A tyrosine on a loop, next to an aspartate and a second tyrosine, marks one edge of a largely helical site on a CHCH domain-containing protein from Naegleria. The binder set against it is a helical miniprotein of 93 residues. Every verdict on binding here comes from a predicted interface score, and the structures too are computed, not measured.

Target sequence: MASQEFSIDSSAVIAALAPGLLTKCKPENEAFLQCKSKSDNPEDCLKESINCRKCAFGLATEYLNSPCQQKFSSLVDCLRTREYDYKDCYDQRVSFEACAHHSLGVNFRPPVNPKIE

Starting binder: SEFDKIIEIVKNPNLSAEDRKEIAKFKDKLSPVVEKFKKKLPNSASVEFFQLLIYMSMLIFALNTGSGSAKDREKLIKLLKDAKKQYEKLKSQ

Modelled complex:
């Protein structure tokens, strides 16, 4: 399968991962941010940054090896086309997140206000 | 600079649709920069820009869902300033 567009370094792939990363990789993200609050030198937080990247790679790999792979790809394509406006990609996001929750047990942040996600 | 533009946009708690579009364009410009750093400097600078992409995406999501806080914006501004320093350092090489 030609999946080179789904490189973790792609801005669209990262945008599609973001809702899951808020819950799945929270300890890694918090450790990185705590380190950055103490230093503006990238060398000082390299380990924390690598841990975040490994966690993000792991989540992307789970999605791509799951029954949800096509729904994830559709969300990535929507975000790329719609300039990362999650509101414009609501249907793709709901479809993917339902699949990922059912198949992989990933928890997604619930709505915080009445606006459409 | 483009970093300075984004920093000023992020300071505003009431981001317009046009502001979010500018952030998205900036993120797209960062992807080639990350790729370039991976080849030339597969070190802390490359990883730093990758983390900026992650954190910007998480903030945009939070703002679209109405959950972005002042602390979240401050964290992103810090990351943007740090990334600007690295970009200027590499640009001068």
């Amino acid at each position: 399968m030609a999946s080179q567009e789904f490189s973790i370094d792609s801005s669209a792939v990262i945008a599609a991962l973001a809702p899951g990363l808020l819950t799945k990789c929270k300890p890694e993200n918090e450790a990185f941010l705590q380190c950055k609050s103490k230093s503006d030198n990238p060398e000082d937080c390299l380990k924390e940054s690598i841990n975040c990247r490994k966690c993000a790679f792991g989540l992307a790999t789970e999605y791509l090896n799951s029954p949800c792979q096509q729904k994830f790809s559709s969300l990535v394509d929507c975000l790329r086309t719609r300039e990362y406006d999650y509101k414009d990609c609501y249907d793709q996001r709901v479809s993917f997140e339902a699949c990922a929750h059912h198949s992989l047990g990933v928890n997604f942040r619930p709505p915080v206000n009445p606006k459409i996600e | 600079s483009e970093f300075d533009k984004i920093i000023e946009i992020v300071k505003n708690p009431n981001l317009s649709a046009e502001d979010r579009k500018e952030i998205a364009k900036f993120k797209d410009k960062l992807s080639p920069v990350v790729e370039k750093f991976k080849k030339k400097l597969p070190n802390s600078a490359s990883v730093e820009f990758f983390q900026l992409l992650i954190y910007m995406s998480m903030l945009i999501f939070a703002l679209n869902t109405g959950s972005g806080s002042a602390k979240d914006r401050e964290k992103l501004i810090k990351l943007l300033k740090d990334a600007k320093k690295q970009y200027e350092k590499l640009k001068s090489q």

Each variant is made from, and compared with, the parent sequence, meaning the best design up to that point.

## Phe61Lys and Asp82His

Binder Phe61 rests against target Pro19, Leu22, Tyr86 and Arg93, while binder Asp82 forms a salt bridge with target Lys36 and lies near target Asp40. Replacing them with lysine and histidine gives a variant that is inferior by the score. It has no reliable pose from which to read contacts. Trading a well-packed ring for a positive charge beside an arginine is a plausible cause, but the histidine may contribute.

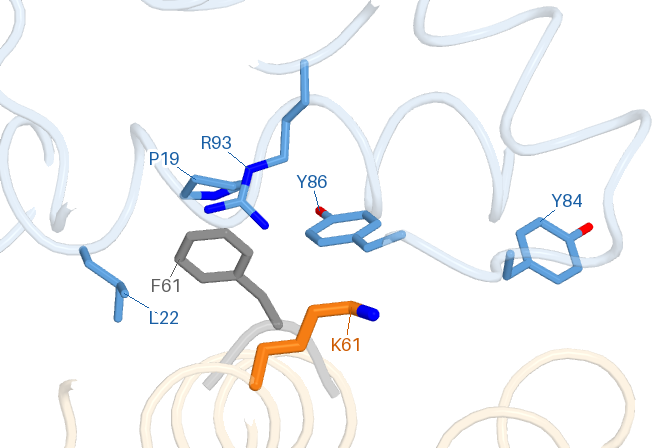
Phe61Lys near target Pro19, Leu22, Tyr86 and Arg93, with the old side chain in gray, the new one in orange and target residues in blue. Each close-up shows one of several predicted models, with close polar atoms joined by dashes; the text follows the consensus of the predictions, so the two can differ.

## Ala24His and Lys27Val

On the binder's second helix, Ala24 touches target Tyr84, and Lys27 only grazes target Ser11, Ala15 and Tyr84. With histidine and valine in their places, the score is about level. His24 still meets Tyr84 and Val27 settles against Ser11, while nearby contacts are both made and broken. This edge seems tolerant, and the parent sequence stays.

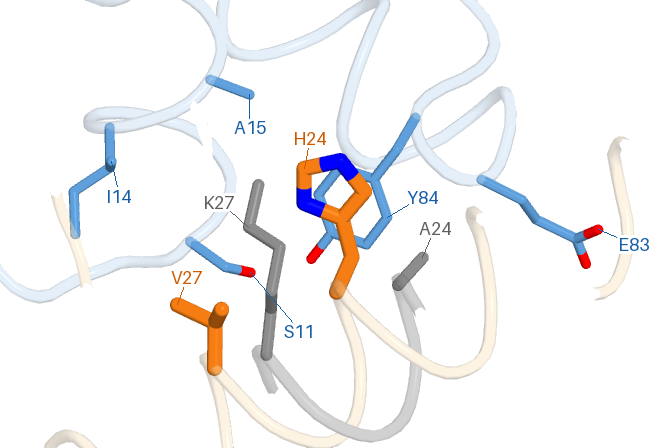
Ala24His and Lys27Val with target Ser11, Ala15 and Tyr84.

## Gln86Trp

Gln86, on the binder's fourth helix, lies against target Pro42. The tryptophan variant is on a par with the parent sequence and is not kept. The large ring touches the same proline and finds no further partner, so extra bulk appears to add little here.

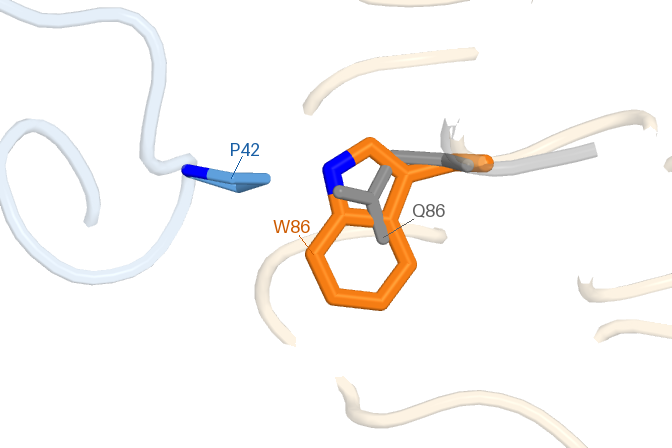
Gln86Trp beside target Pro42.

## Ser67Glu and Lys75Gln

Ser67, in a binder loop, brushes target Arg109, and Lys75, on the fourth helix, leans on target Leu33. Changing them to glutamate and glutamine leaves the score essentially unmoved, and neither is retained. Glu67 gains a salt bridge to target Arg93 and a backbone hydrogen bond to Arg109, but Gln75 scarcely reaches Leu33. The effects may cancel, or both may be small.

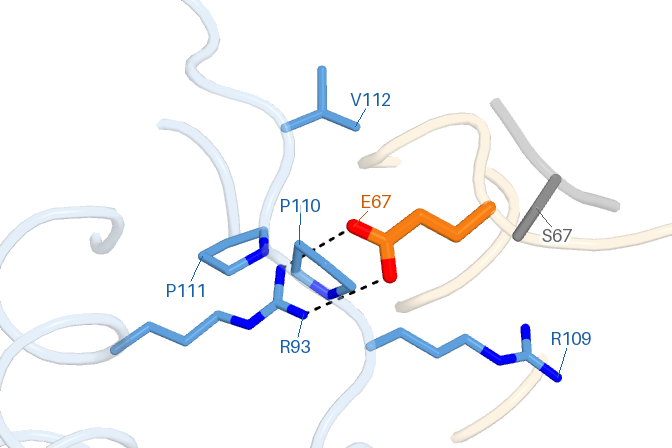
Ser67Glu with target Arg93, Arg109, Pro110, Pro111 and Val112.

## Phe50Leu and Gln51Arg

These neighbors sit on the binder's third helix, where Phe50 contacts target Ile8, Asp9, Ile14 and Arg53, and Gln51 fits against target Phe32, Ser49 and Cys52. By the score, the leucine and arginine variant is inferior. No dependable pose emerges. Leucine offers less surface than phenylalanine, and arginine brings length and charge to a close-fitting spot, so either could be responsible.

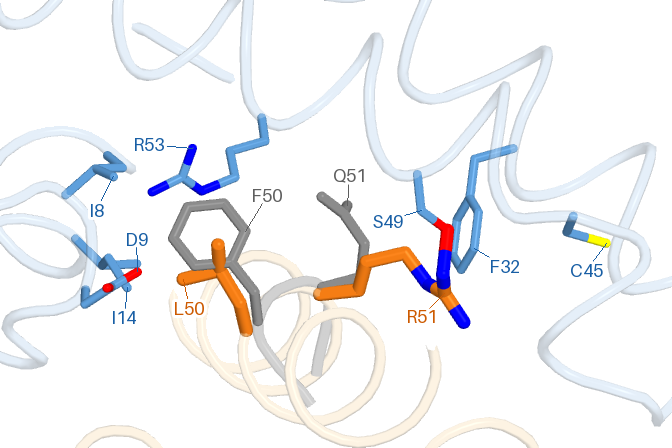
Phe50Leu and Gln51Arg among target Ile8, Asp9, Ile14, Phe32, Ser49 and Arg53.

## Ile54Leu and Met58Ala

Further along that helix, binder Ile54 touches target Ile14, and binder Met58 reaches target Ala18, Leu22 and Asn29. The variant with leucine and alanine is superior by the score and becomes the parent sequence. Leu54 keeps Ile14 and adds target Leu21, while Ala58 holds Ala18 and Leu22 but gives up Asn29. The pair may fit this nonpolar patch more closely, though neither replacement can be credited alone.

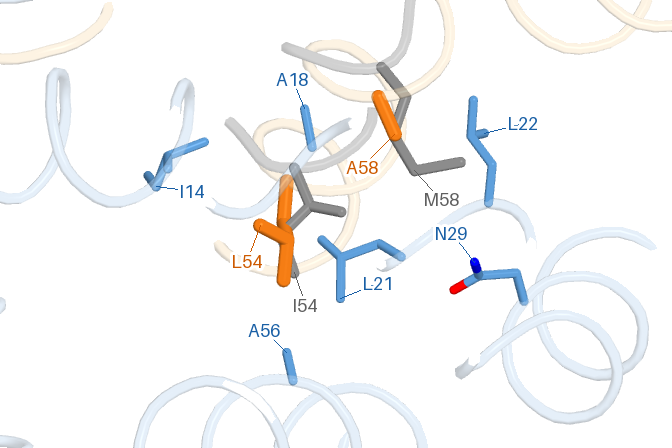
Ile54Leu and Met58Ala facing target Ile14, Ala18, Leu21, Leu22 and Asn29.

## Lys38Arg

In the current parent sequence, binder Lys38 makes only glancing contact with target Ser7. Arginine preserves the charge, and the variant comes out inferior by the score. Arg38 has no lasting partner, and the distant binder Ser44 loses target Glu43 and Leu46. The local contacts do not explain the result.

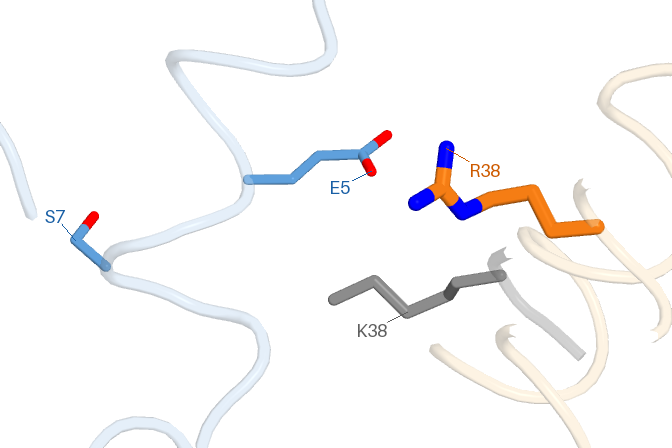
Lys38Arg near target Glu5 and Ser7.

## Asp82Leu

Binder Asp82 now lacks its original salt bridge and still sits close to the like charge of target Asp40. With leucine here, the variant is far superior by the score, and it takes over as parent sequence. Leu82 lies against target Lys36, and binder Glu48 shifts onto target Phe32 and Lys36. The replacement probably both relieves repulsion and gives the lysine's hydrocarbon stem a nonpolar partner.

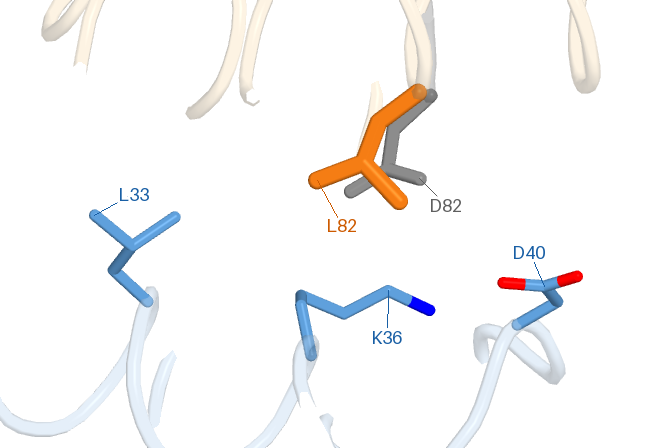
Asp82Leu with target Leu33, Lys36 and Asp40.

## Tyr55Asn

Tyr55, midway along the binder's third helix, covers target Asn29 and Leu33. The score rates the asparagine variant far inferior. Asn55 reaches Asn29 but not Leu33, and the hydrogen bond from binder Gln51 to Asn29 disappears. The ring likely supplies coverage that a short polar group cannot.

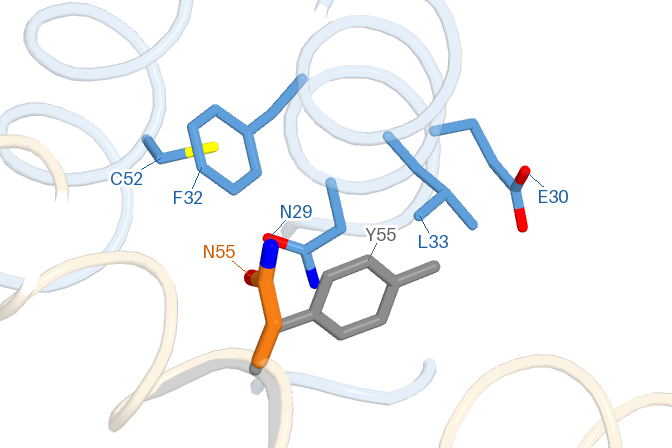
Tyr55Asn against target Asn29, Glu30, Phe32 and Leu33.

## Ala58Lys

Binder Ala58 sits against target Leu22. Lysine in its place is far inferior by the score. Lys58 touches target Leu21 as well as Leu22, but binder Gln51 loses its hydrogen bond to target Asn29, and binder Ser44 leaves target Pro42 and Glu43. A long, charged side chain among leucines may be costly to bury and may disturb how the helix lies.

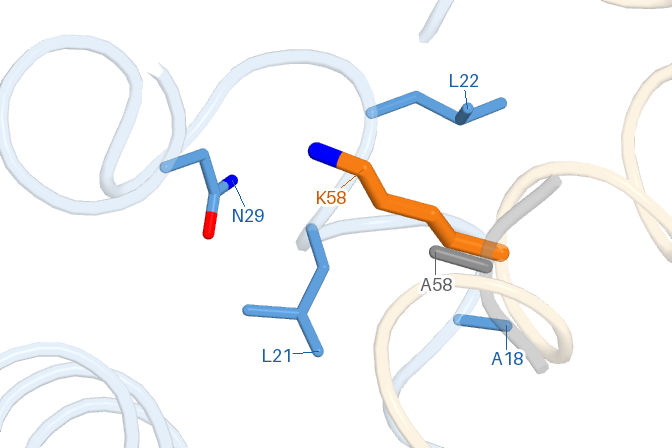
Ala58Lys among target Ala18, Leu21, Leu22 and Asn29.

## Tyr55Pro

Binder Tyr55, lying over target Asn29 and Leu33, is this time replaced with proline. The result is a far inferior score. Pro55 contacts target Asn29 and Phe32, while binder Val47 loses target Leu46 and Ser49. Proline can distort a helix, but the asparagine variant also lets go of Leu33, which suggests that losing the ring matters in both.

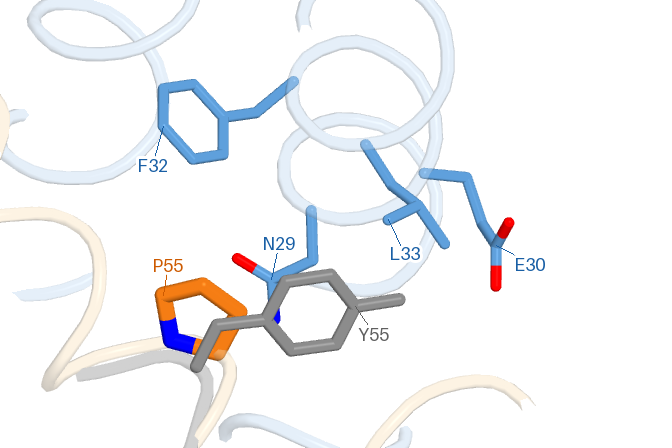
Tyr55Pro with target Asn29, Glu30, Phe32 and Leu33.

## Ser31Arg and Ala58Glu

Binder Ser31 skims target Asp9 and Ser11, and binder Ala58 meets target Leu22. Arginine and glutamate, introduced together, make the variant far inferior by the score. Arg31 lands on target Tyr84, and Glu58 stays against Leu22 without a salt bridge. Given the lysine result, charge at position 58 is the likelier cause, although Arg31 is not tested separately.

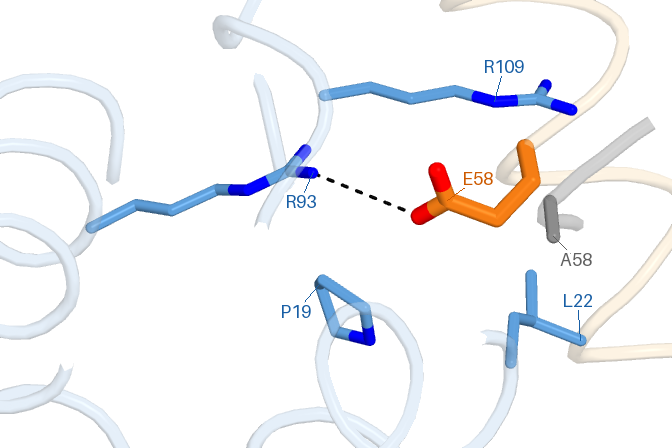
Ala58Glu with target Pro19, Leu22, Arg93 and Arg109, the old binder laid onto the new pose.

## Arg20Met

Binder Arg20 touches Ile116, near the end of the target chain. The score hardly distinguishes the methionine variant from the parent sequence, which is kept. Met20 has no consistent target contact, so the touch on Ile116 appears dispensable.

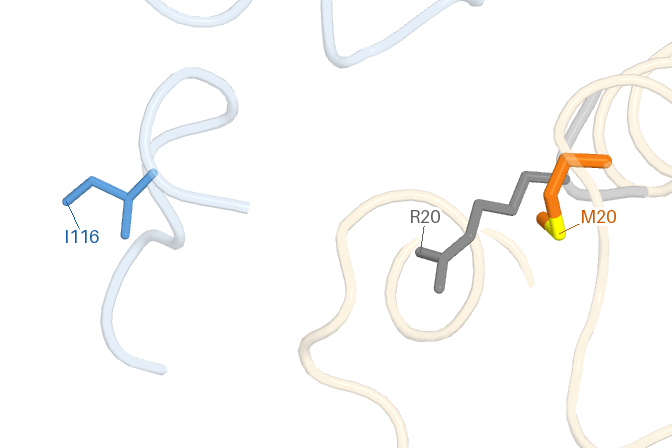
Arg20Met and target Ile116.

## Ala62Glu

Ala62, toward the end of the binder's third helix, is just within reach of target Leu22 and Arg109. Glutamate proves superior by the score and is carried forward. Glu62 lies along Leu22 and forms a salt bridge with target Arg93, and elsewhere binder Lys21 pairs with target Asp85. Unlike at position 58, the acid finds a countercharge, which probably explains why it suits this spot.

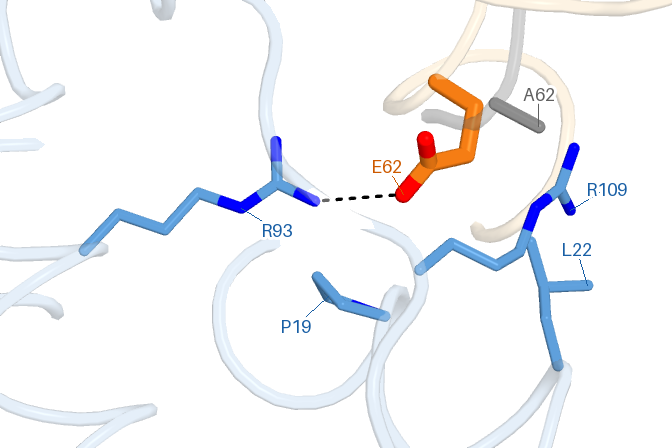
Ala62Glu with target Pro19, Leu22, Arg93 and Arg109.

## Lys38Met and Leu53Phe

Binder Lys38 now only brushes target Asp9, and binder Leu53 has no stable contact with the target. Methionine and phenylalanine together yield a variant superior by the score, the next parent sequence. Met38 just grazes target Arg53, whereas binder Phe53 reaches target Ile14. Binder Glu35 is also no longer close to the like charge of Asp9. The added nonpolar contact is a reasonable explanation, but the two replacements are not separated.

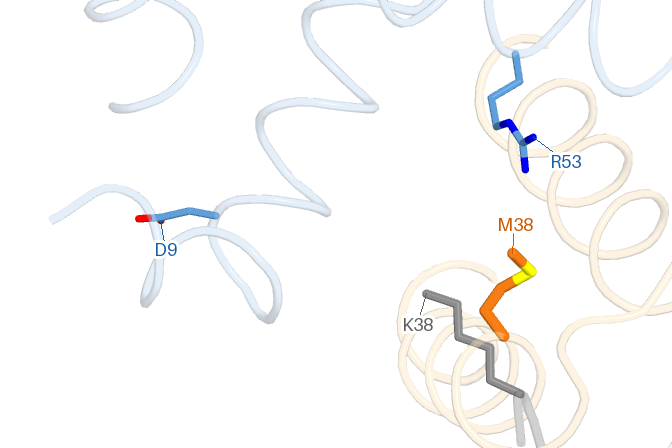
Lys38Met near target Asp9 and Arg53.

## Glu48Lys and Leu59Gln

Binder Glu48 rests on target Phe32, Lys36 and Pro42, forming a salt bridge with the lysine, and binder Leu59 contacts target Leu22. With lysine and glutamine substituted, the variant is far inferior by the score. Lys48 turns toward the target stretch from Glu43 to Leu46, binder Ser44 loses its hold there, and Gln59 hardly meets Leu22. Both the broken charge pair and the thinner nonpolar packing could contribute.

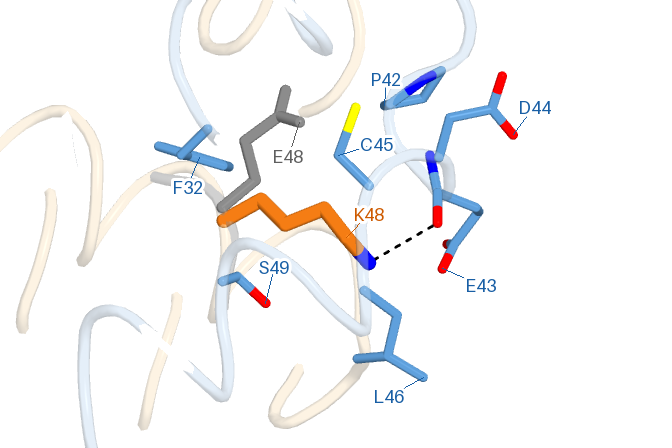
Glu48Lys with target Phe32, Pro42, Glu43, Asp44, Cys45 and Leu46.

## Asp28Glu and Lys75Arg

Binder Asp28 hydrogen-bonds to target Ser11 and Tyr84, and binder Lys75 leans on target Leu33. Glutamate and arginine keep both charges, and the score places the variant as inferior. Glu28 retains the bond to Ser11 and still touches Tyr84, but no longer hydrogen-bonds to it. Arg75 keeps Leu33 and adds a salt bridge to target Glu30. The shorter acid may span its partners better, though the arginine cannot be ruled out as the cause.

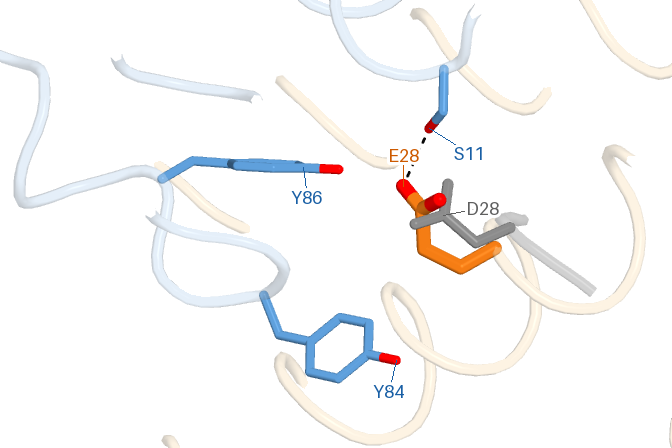
Asp28Glu with target Ser11, Tyr84 and Tyr86.

## What the predictions favor

The best design carries Lys38Met, Leu53Phe, Ile54Leu, Met58Ala, Ala62Glu and Asp82Leu. It is far superior to the starting binder by the score, and its interface is predicted with confidence.

Final binder: SEFDKIIEIVKNPNLSAEDRKEIAKFKDKLSPVVEKFMKKLPNSASVEFFQLFLYMSALIFELNTGSGSAKDREKLIKLLKLAKKQYEKLKSQ

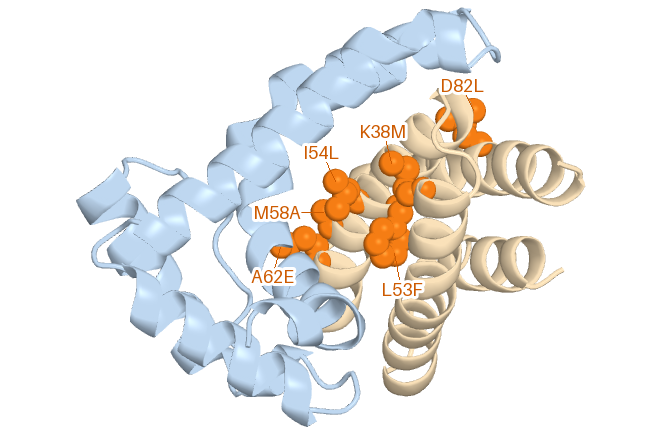
The whole final complex, with the target in pale blue, the binder in pale orange and side chains that differ from the start as orange spheres.

The binder's third helix carries most of the modelled interface. The predictions favor nonpolar side chains against target Ile14, Ala18, Leu21 and Leu22, supplied by binder Phe53, Leu54, Ala58 and Leu59, and a large ring at binder position 55 over target Asn29 and Leu33. Binder Phe50, Gln51 and Phe61 also look worth preserving, though each is replaced only as part of a pair.

Around this core, the clearest preferences are leucine at binder position 82 against target Lys36 and glutamate at position 62 opposite target Arg93. With less direct support, the predictions also favor binder Glu48 paired with target Lys36 and binder Asp28 between target Ser11 and Tyr84. Binder positions 20, 24, 27, 67 and 86 tolerate the replacements tried.

The predictions argue against a long, charged side chain at binder position 58, asparagine or proline at 55, arginine at 38, and an acid at 82 beside target Asp40. A new salt bridge does not by itself ensure better predicted binding, and the favored designs match charges at the rim while keeping the nonpolar center covered.